# Nanobody variants against a Thermus DUF433 domain-containing protein

Target, a DUF433 domain-containing protein from Thermus: MVLTERIPLVADEAGGLRVEGTRVYLEDLLDAYEGGLSPEEMVLAYPSLSLADVYAVLAWALRHPEEVAAYRERAKRAAQEAEERARVHFPKALLARLGRA

Starting nanobody (VHH): EVQLVESGGGLVQPGGSLRLSCAASGVDVDDYITGWFRQAPGKGREFVATHRTTDDGDRTNYADSVKGRFTISRDNAGNSVYLQMNSLRAEDTAVYYCLFIERDPYTGAPIRSYWGQGTQVTVSS

In silico complex, binder last:
């Protein structure tokens, strides 16, 4: 019998993976891990996290390096696309607000 | 180079108060998420409190075991972080470490940490 446990990651509408019950993304934890932070230090930076959830997410990530790499690439591309849309939209809206007379 | 020096520890009776200080050099404290951990003999490190940056509204968070008794604060002019500890209990006995977390300037993500050497707090009758 193999013991199983759900990894506490949930997808948002854009495909980003958040730690369940928080606004902390998988890439946030991965960035911290690559920077040398321990799970305890991550809880300092993100106090909404439970230590158990941080350990669970990192353990999953260590076992799934190809999925992590694919996720990081998708998240990077999605962030670039969102920034591009916001830049185009916000300058026009801002100019309309400032120029409304 | 980042240097953090804790001070203000000591021996105190239960119910007493202490104020810990963490003086920083090589950095501006308002650029870092700051906080305190503690470690009692034979135990792992335990989160105590955190103070976020001005960009993040100077929000603070506390471990449940210290809520209502401990207060973290930051003094940008003095480049220091403080932990006011009131109503101290024997179980608060530990070495207290201040901790600064560097954030990526564009994403805000934590990327590195820096620890002080620690200061001893002993709560004993």
């Amino acid at each position: 019998m193999v013991l199983t446990e759900r990894i506490p990651l949930v997808a948002d509408e854009a495909g980003g993976l958040r730690v369940e019950g928080t606004r902390v993304y998988l890439e946030d934890l991965l960035d911290a891990y690559e920077g040398g932070l321990s799970p305890e230090e991550m809880v300092l930076a993100y106090p909404s996290l439970s230590l158990a959830d941080v350990y669970a997410v990192l353990a999953w990530a260590l076992r799934h390096p190809e999925e992590v790499a694919a996720y990081r690439e998708r998240a990077k591309r999605a962030a670039q696309e969102a920034e591009e849309r916001a830049r185009v939209h916000f300058p026009k809206a801002l100019l309309a607000r400032l120029g409304r007379a | 180079e980042v240097q953090l020096v804790e001070s203000g520890g000591g021996l105190v009776q239960p119910g007493g108060s202490l104020r810990l200080s963490c003086a920083a050099s090589g950095v501006d404290v308002d650029d870092y998420i700051t906080g305190w951990f503690r470690q009692a003999p034979g135990k792992g490190r335990e989160f105590v409190a955190t103070h976020r940056t001005t960009d993040d509204g100077d929000r603070t968070n506390y471990a449940d075991s210290v809520k209502g008794r401990f207060t973290i604060s930051r003094d940008n002019a003095g480049n220091s972080v403080y932990l006011q500890m009131n109503s101290l209990r024997a179980e608060d006995t530990a070495v207290y470490y201040c901790l600064f977390i560097e954030r990526d300037p564009y994403t805000g993500a934590p990327i590195r940490s820096y620890w002080g050497q620690g200061t001893q707090v002993t709560v004993s009758s």

The site on the target comprises the helical residues A32, G35, E40, E41, M42, V43, L44, A45, L51 and Y55, and the loop residues L37, Y46 and P47. Numbering is sequential along each chain and follows no antibody scheme.

All structures and binding effects described here are computed predictions, not experimental findings. Each variant is made from, and compared with, the best design so far, called the parent. The first parent is the starting nanobody, which has no reliably modelled position on the target.

## The CDR3 loop and its CDR neighbours

I101N/I111L, applied to the starting nanobody, yields a looser predicted binder. The pair makes one CDR3 isoleucine polar and shifts the branch point of another. Neither parent nor variant can be placed reliably on the target, so contacts cannot explain the result, and the pair is dropped.

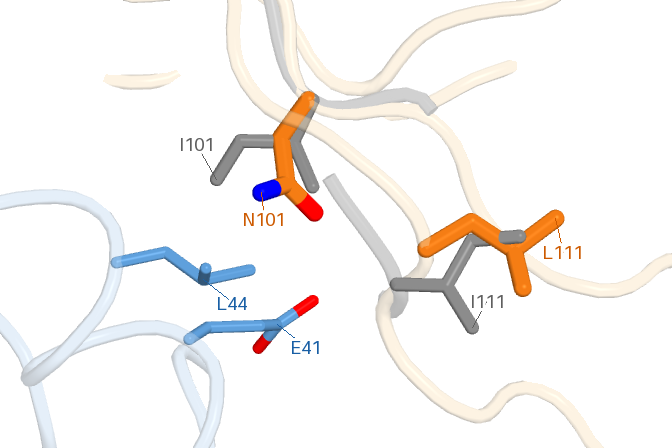
I101N/I111L near target E41 and L44, with the parent laid onto the variant's pose, old side chains in gray, new ones in orange and target residues in blue. Throughout, dashed lines are the polar contacts of just the one model drawn; a bond that most other predictions lack is treated as absent in the text.

The nanobody carrying R103K roughly matches the parent in predicted binding. This CDR3 exchange preserves a long, positively charged side chain, and the binding mode remains undefined. R103 is retained.

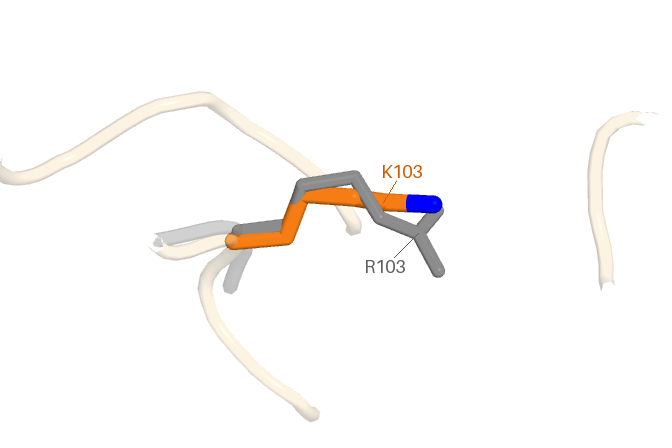
R103K, with the parent laid onto the variant's pose and no target residue near enough to draw.

R52I/S113M appears to impair modelled binding. It removes a positive charge from CDR2 and replaces a small CDR3 serine with a long, nonpolar side chain. There is still no dependable complex in which to trace the cause, and neither mutation is kept.

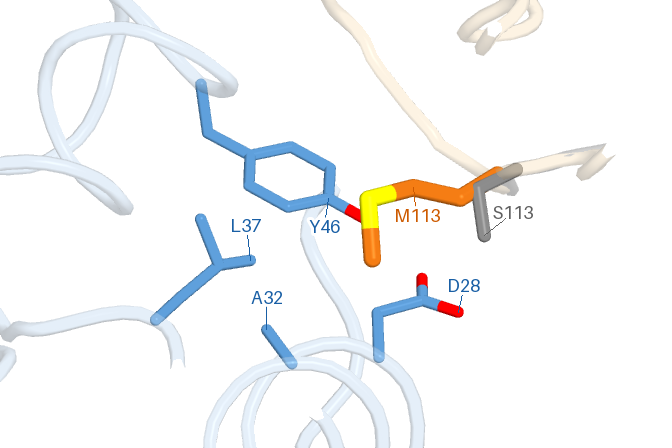
S113M near target D28, A32, L37 and Y46, with the parent laid onto the variant's pose.

The I101L/S113A variant is predicted to bind more strongly. A defined complex now emerges, in which binder L101 rests against target L44 and A45, and binder A113 against target E41. Leucine suits those nonpolar neighbours, while the alanine methyl can plausibly lie along the carbon stem of the glutamate. The two contributions cannot be separated, and both mutations pass into the new parent.

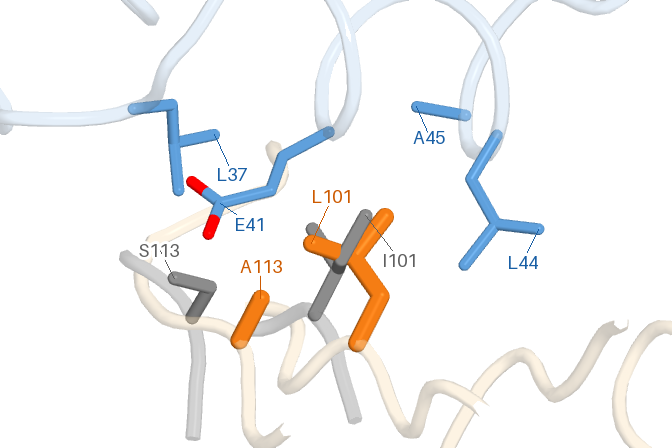
I101L/S113A beside target L37, E41, L44 and A45.

In this model, P110E appears to leave the nanobody worse at binding. In the parent, CDR3 residue P110 sits on a hydrophobic patch formed by target L37, A45 and Y46, whereas the variant has no well-defined placement. Burying a carboxylate there would probably strip it of water without supplying a compensating charge. Proline stays.

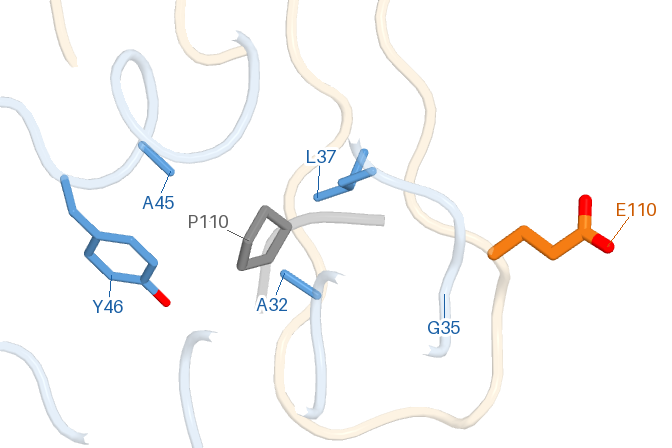
P110E laid onto the parent's pose, among target A32, G35, L37, A45 and Y46.

## CDR1 and CDR2 at the end of the target helix

I33L yields a binder with lower predicted affinity and is not kept. Binder I33, in CDR1, only grazes target L44, yet the complex becomes uncertain with leucine. So slight a contact does not readily explain the loss. The two residues are isomers, which points to side-chain shape, perhaps through packing within the nanobody itself.

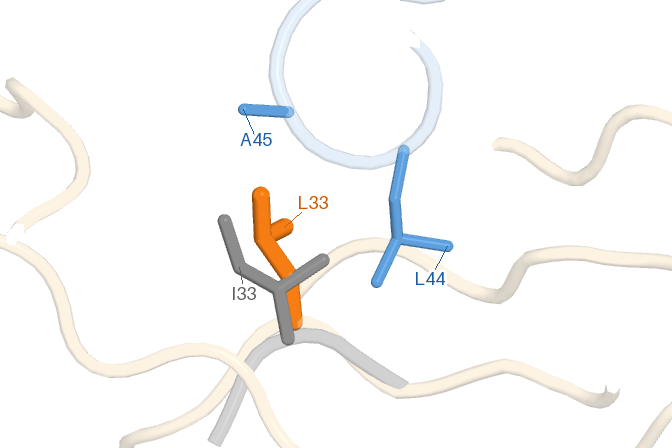
I33L beside target L44 and A45.

With T50N, the nanobody far outperforms the parent in computed binding. Binder T50, in CDR2, lies against target P47. N50 instead contacts target L44 and forms a hydrogen bond to its backbone. Carbonyl groups near the end of a helix often lack their usual helical partners, and the asparagine amide, which reaches farther than the threonine hydroxyl, probably supplies one. As the only mutation in this variant, T50N accounts for the large gain, and it is carried forward.

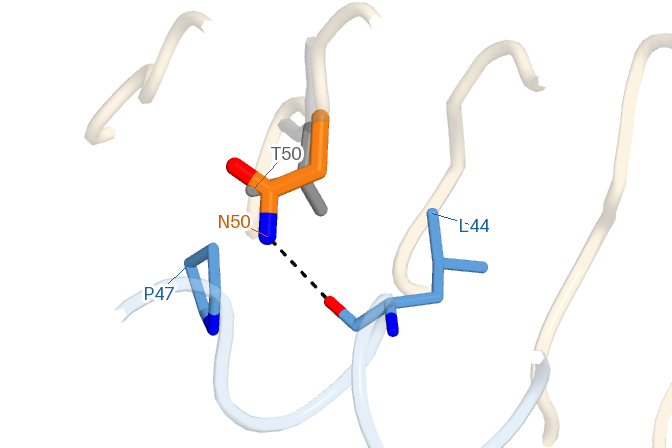
T50N beside target L44 and P47.

## CDR3 and nearby positions around target L37, E41 and L44

L101I/P110L appears to improve predicted binding. Binder L110 covers the same patch as the proline, target L37, A45 and Y46, and may fill it more fully. The restored I101 keeps its contact with target L44 but trades A45 for E41. Elsewhere, binder I33 now meets target A45, and binder L99 gains target E41. These shifts suggest a resettling of the interface that cannot be assigned to either mutation alone. The variant becomes the parent, which also shows that a defined complex does not require leucine at 101 in this background.

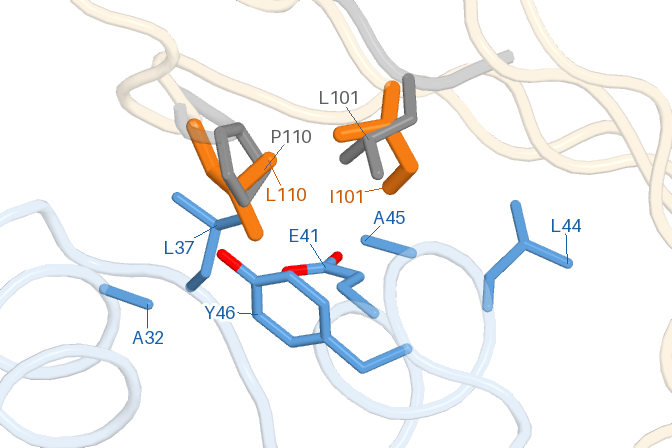
L101I/P110L with target A32, L37, E41, L44, A45 and Y46.

The A113H variant is expected to bind far less strongly. Binder A113 lies directly against target E41, and with histidine the nanobody has no clear docking position. Although histidine can hydrogen-bond to glutamate, its ring probably needs more room than this spot offers. Alanine is retained.

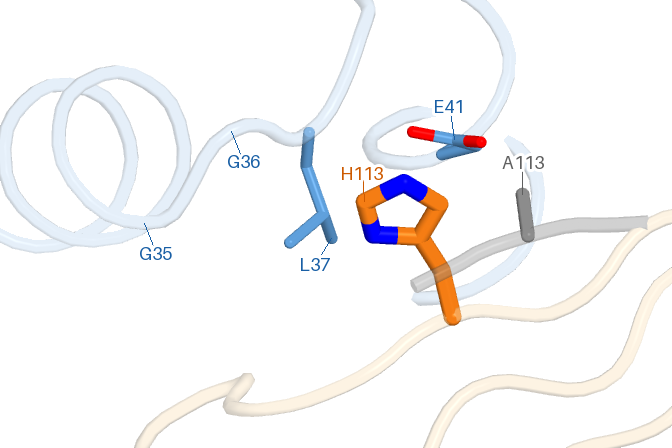
A113H near target G35, G36, L37 and E41.

In the model, G35S/L99E leaves the nanobody much worse at binding, and the pair is discarded. In the parent, binder G35 in CDR1 lightly brushes target L44, while binder L99 in CDR3 lies against target E41 and L44. The variant cannot be placed with confidence. A glutamate at 99 would give up nonpolar contact and bring negative charge near target E40 and E41, although crowding by the new serine could also be responsible.

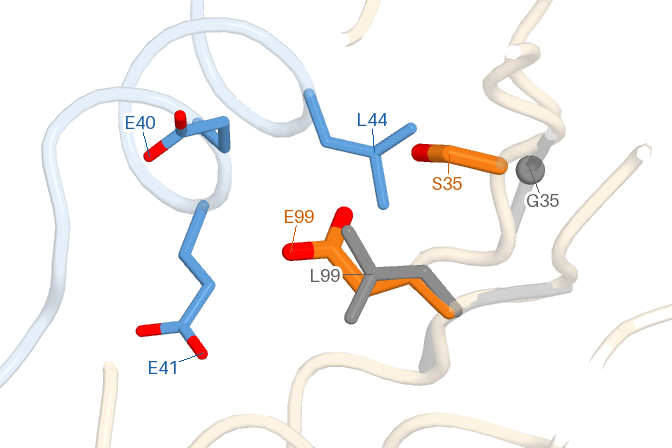
G35S/L99E laid onto the parent's pose, near target E40, E41 and L44.

I33A/L110F yields a far looser predicted binder. The parent's I33 contacts target A45, and its L110 contacts target L37, A45 and Y46, but no dependable arrangement remains after mutation. Alanine removes most of the side chain at 33, and a rigid phenyl ring may fit poorly where leucine sits. Either could cause the loss, and the parent stands.

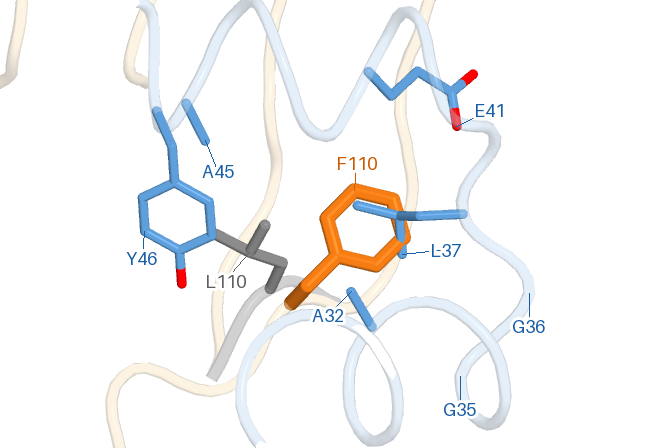
L110F laid onto the parent's pose, with nearby target residues including A32, L37, A45 and Y46.

The nanobody carrying R52L/L99N falls far short of the parent in modelled binding. Binder R52, in CDR2, hydrogen-bonds to the backbone of target A45, which a leucine side chain cannot do. Asparagine at 99 puts a polar amide where leucine meets target E41 and L44. The binding mode becomes uncertain, plausibly through either change, and both original residues stay.

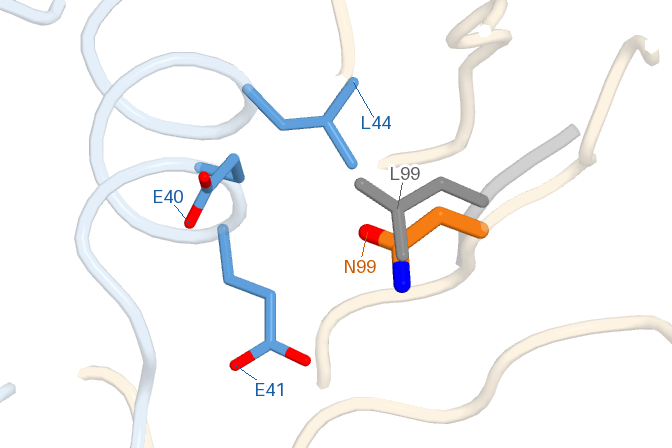
L99N near target E40, E41 and L44.

G35Y/L110M appears to impair computed binding severely and is not carried forward. Tyrosine adds a large ring where binder G35 just reaches target L44. Methionine keeps position 110 nonpolar, but offers target L37, A45 and Y46 a flexible, unbranched chain. The variant has no settled position on the target. Crowding at 35 is a reasonable explanation, so this pair says little about methionine on its own.

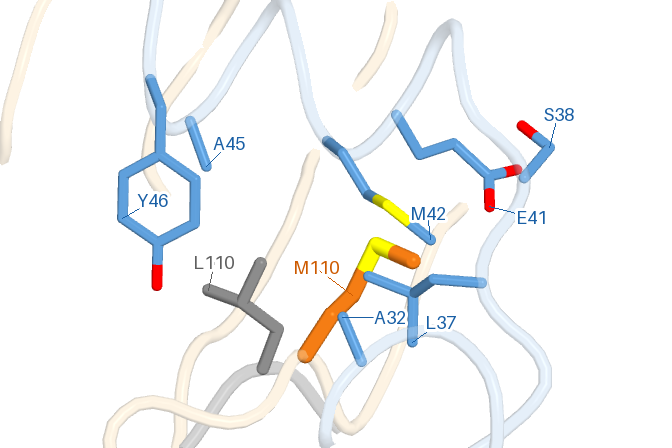
L110M laid onto the parent's pose, with nearby target residues including A32, L37, M42, A45 and Y46.

The I101V variant is predicted to bind more tightly. Valine is one carbon smaller than isoleucine and preserves the contacts with target E41 and L44. The new interactions arise elsewhere: binder I33 gains target L44, binder L110 reaches target A32, and the nanobody's framework residue R45 forms a salt bridge with target E40. The smaller side chain may let the two surfaces settle closer together, so that trimming one residue benefits several others. This variant becomes the parent.

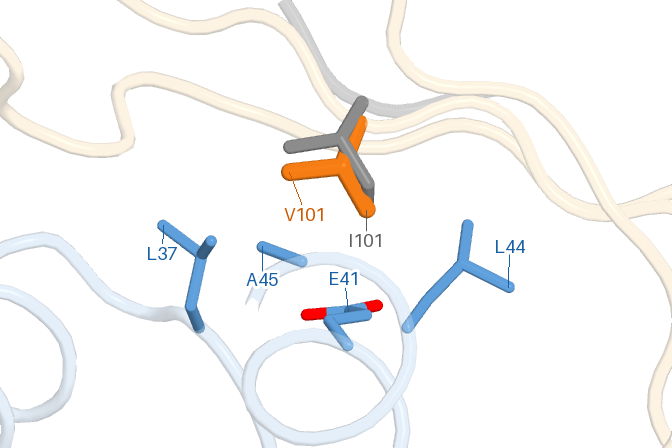
I101V with target L37, E41, L44 and A45.

As modelled, A113R leaves the nanobody far worse at binding. The close contact between binder A113 and target E41 gives way to an ill-defined complex. Arginine could in principle form a salt bridge with that glutamate, but the result resembles that of histidine and suggests that space matters more here than complementary charge. A113 remains.

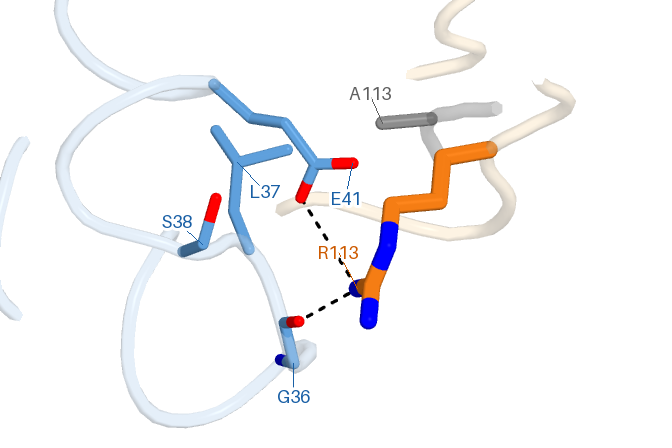
A113R near target G36, L37, S38 and E41.

L110T yields a much weaker predicted binder and is dropped. Binder L110 spans target A32, L37, A45 and Y46, whereas T110 makes no consistent contact with the target. Threonine is shorter and carries a hydroxyl, so it probably cannot cover this hydrophobic patch. Like P110E, this single mutation supports a preference for a nonpolar side chain at 110.

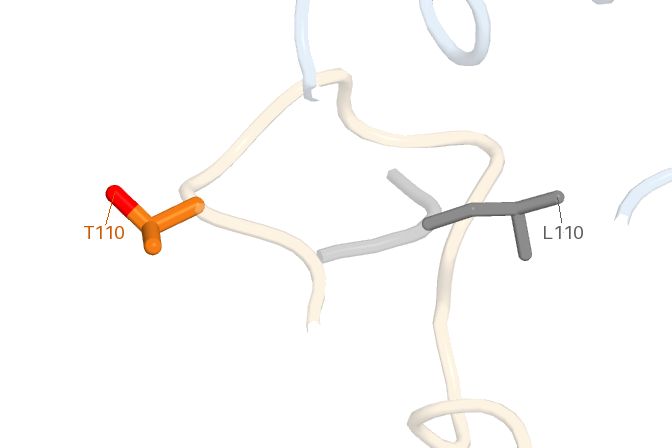
L110T, with the parent laid onto the variant's pose and no target residue near enough to draw.

## CDR1 opposite target L44

The nanobody carrying I33V about equals the parent in predicted binding. Binder I33 contacts target L44 and A45, and V33 keeps only L44, which suggests that the A45 contact adds little. Valine and isoleucine both branch at the β-carbon, and this shared shape may explain why valine is tolerated while leucine, in an earlier parent, is not. With no clear gain, I33 is retained.

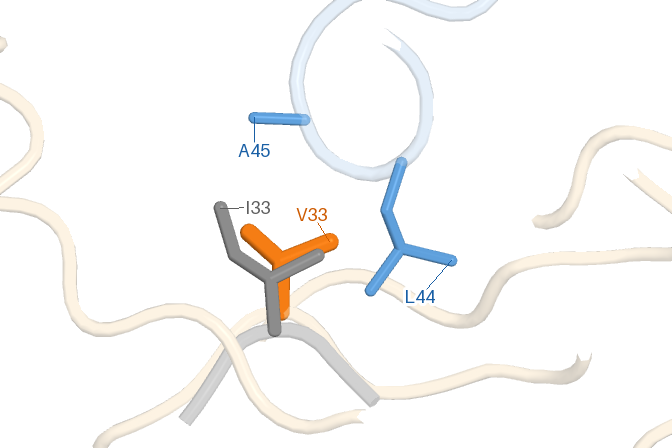
I33V beside target L44 and A45.

T34Y/G35V appears to weaken modelled binding greatly. Binder T34 and G35 each make only glancing contact with target L44, and enlarging both leaves the complex undefined. Valine at 35 may collide with that leucine, while tyrosine at 34 may disturb the nanobody's own packing. The effects are not separated, and neither mutation is kept.

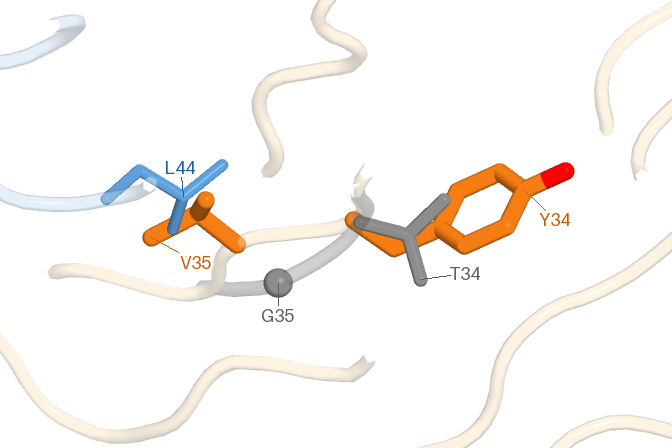
T34Y/G35V laid onto the parent's pose, beside target L44.

The G35A variant is expected to bind far less strongly, and glycine stays. Just one added methyl group, where binder G35 skims target L44, is enough to make the nanobody's placement unreliable. Glycine probably leaves the space that the target leucine occupies, though an effect on the nanobody backbone is also possible. Either reading fits the large predicted losses of the paired variants carrying serine, tyrosine or valine here. A residue can thus matter greatly while making almost no contact.

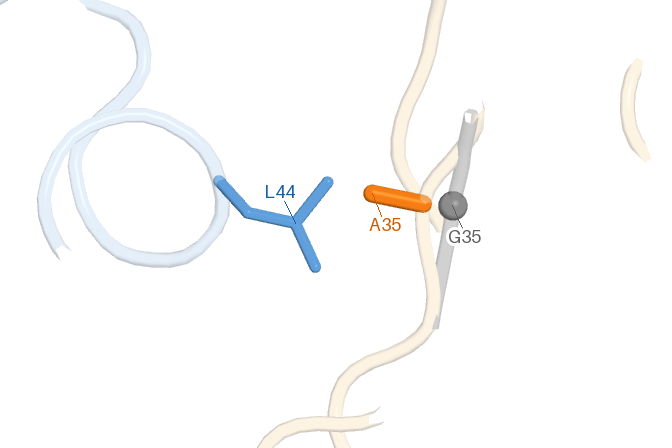
G35A laid onto the parent's pose, beside target L44.

## The interface as a whole

The best design overall is T50N/I101V/P110L/S113A, which is predicted to bind far better than the starting nanobody and forms a confidently modelled complex.

Its sequence: EVQLVESGGGLVQPGGSLRLSCAASGVDVDDYITGWFRQAPGKGREFVANHRTTDDGDRTNYADSVKGRFTISRDNAGNSVYLQMNSLRAEDTAVYYCLFVERDPYTGALIRAYWGQGTQVTVSS

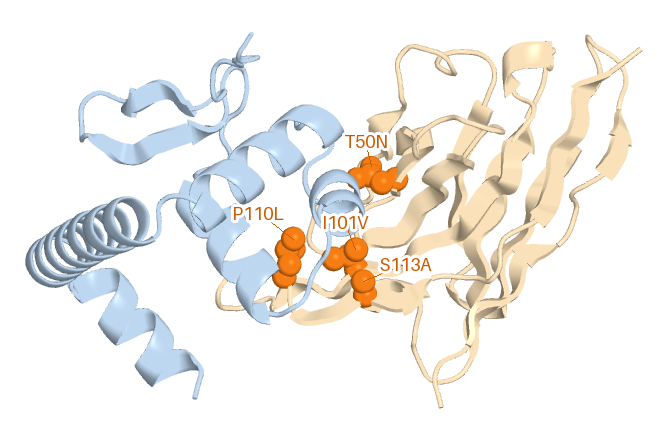
The whole final complex, with the target in pale blue, the nanobody in pale orange and the side chains of T50N/I101V/P110L/S113A as orange spheres.

The modelled interface centres on target L44, which is surrounded by binder I33, F37, F47, N50, L99 and V101. The nanobody framework takes part alongside the CDRs. Binder F37 also contacts target E40 and V43, binder F47 meets target V43 and P47, and binder N61 rests against target P47. At the acidic part of the site, binder R45 pairs with target E40, while binder W115 lies against both glutamates and hydrogen-bonds to E41. No variant alters these framework residues, so their importance is inferred from the structure alone.

The predictions favor compact nonpolar side chains around target L44: valine at binder position 101, isoleucine or valine at 33, and probably leucine at 99, with glycine preserved at 35. They favor hydrogen-bond donors facing the backbone of target L44 and A45, most clearly binder N50 and probably also R52. The evidence for L99 and R52 is less direct, because both are changed only in pairs. Farther along CDR3, the preferred combination is leucine at 110, covering target A32, L37, A45 and Y46, and a small alanine at 113 against target E41.

The predictions argue against adding a side chain at binder position 35, and against leucine at 33, polar or acidic residues at 110, and bulky residues at 113, even one whose charge complements the neighbouring target glutamate.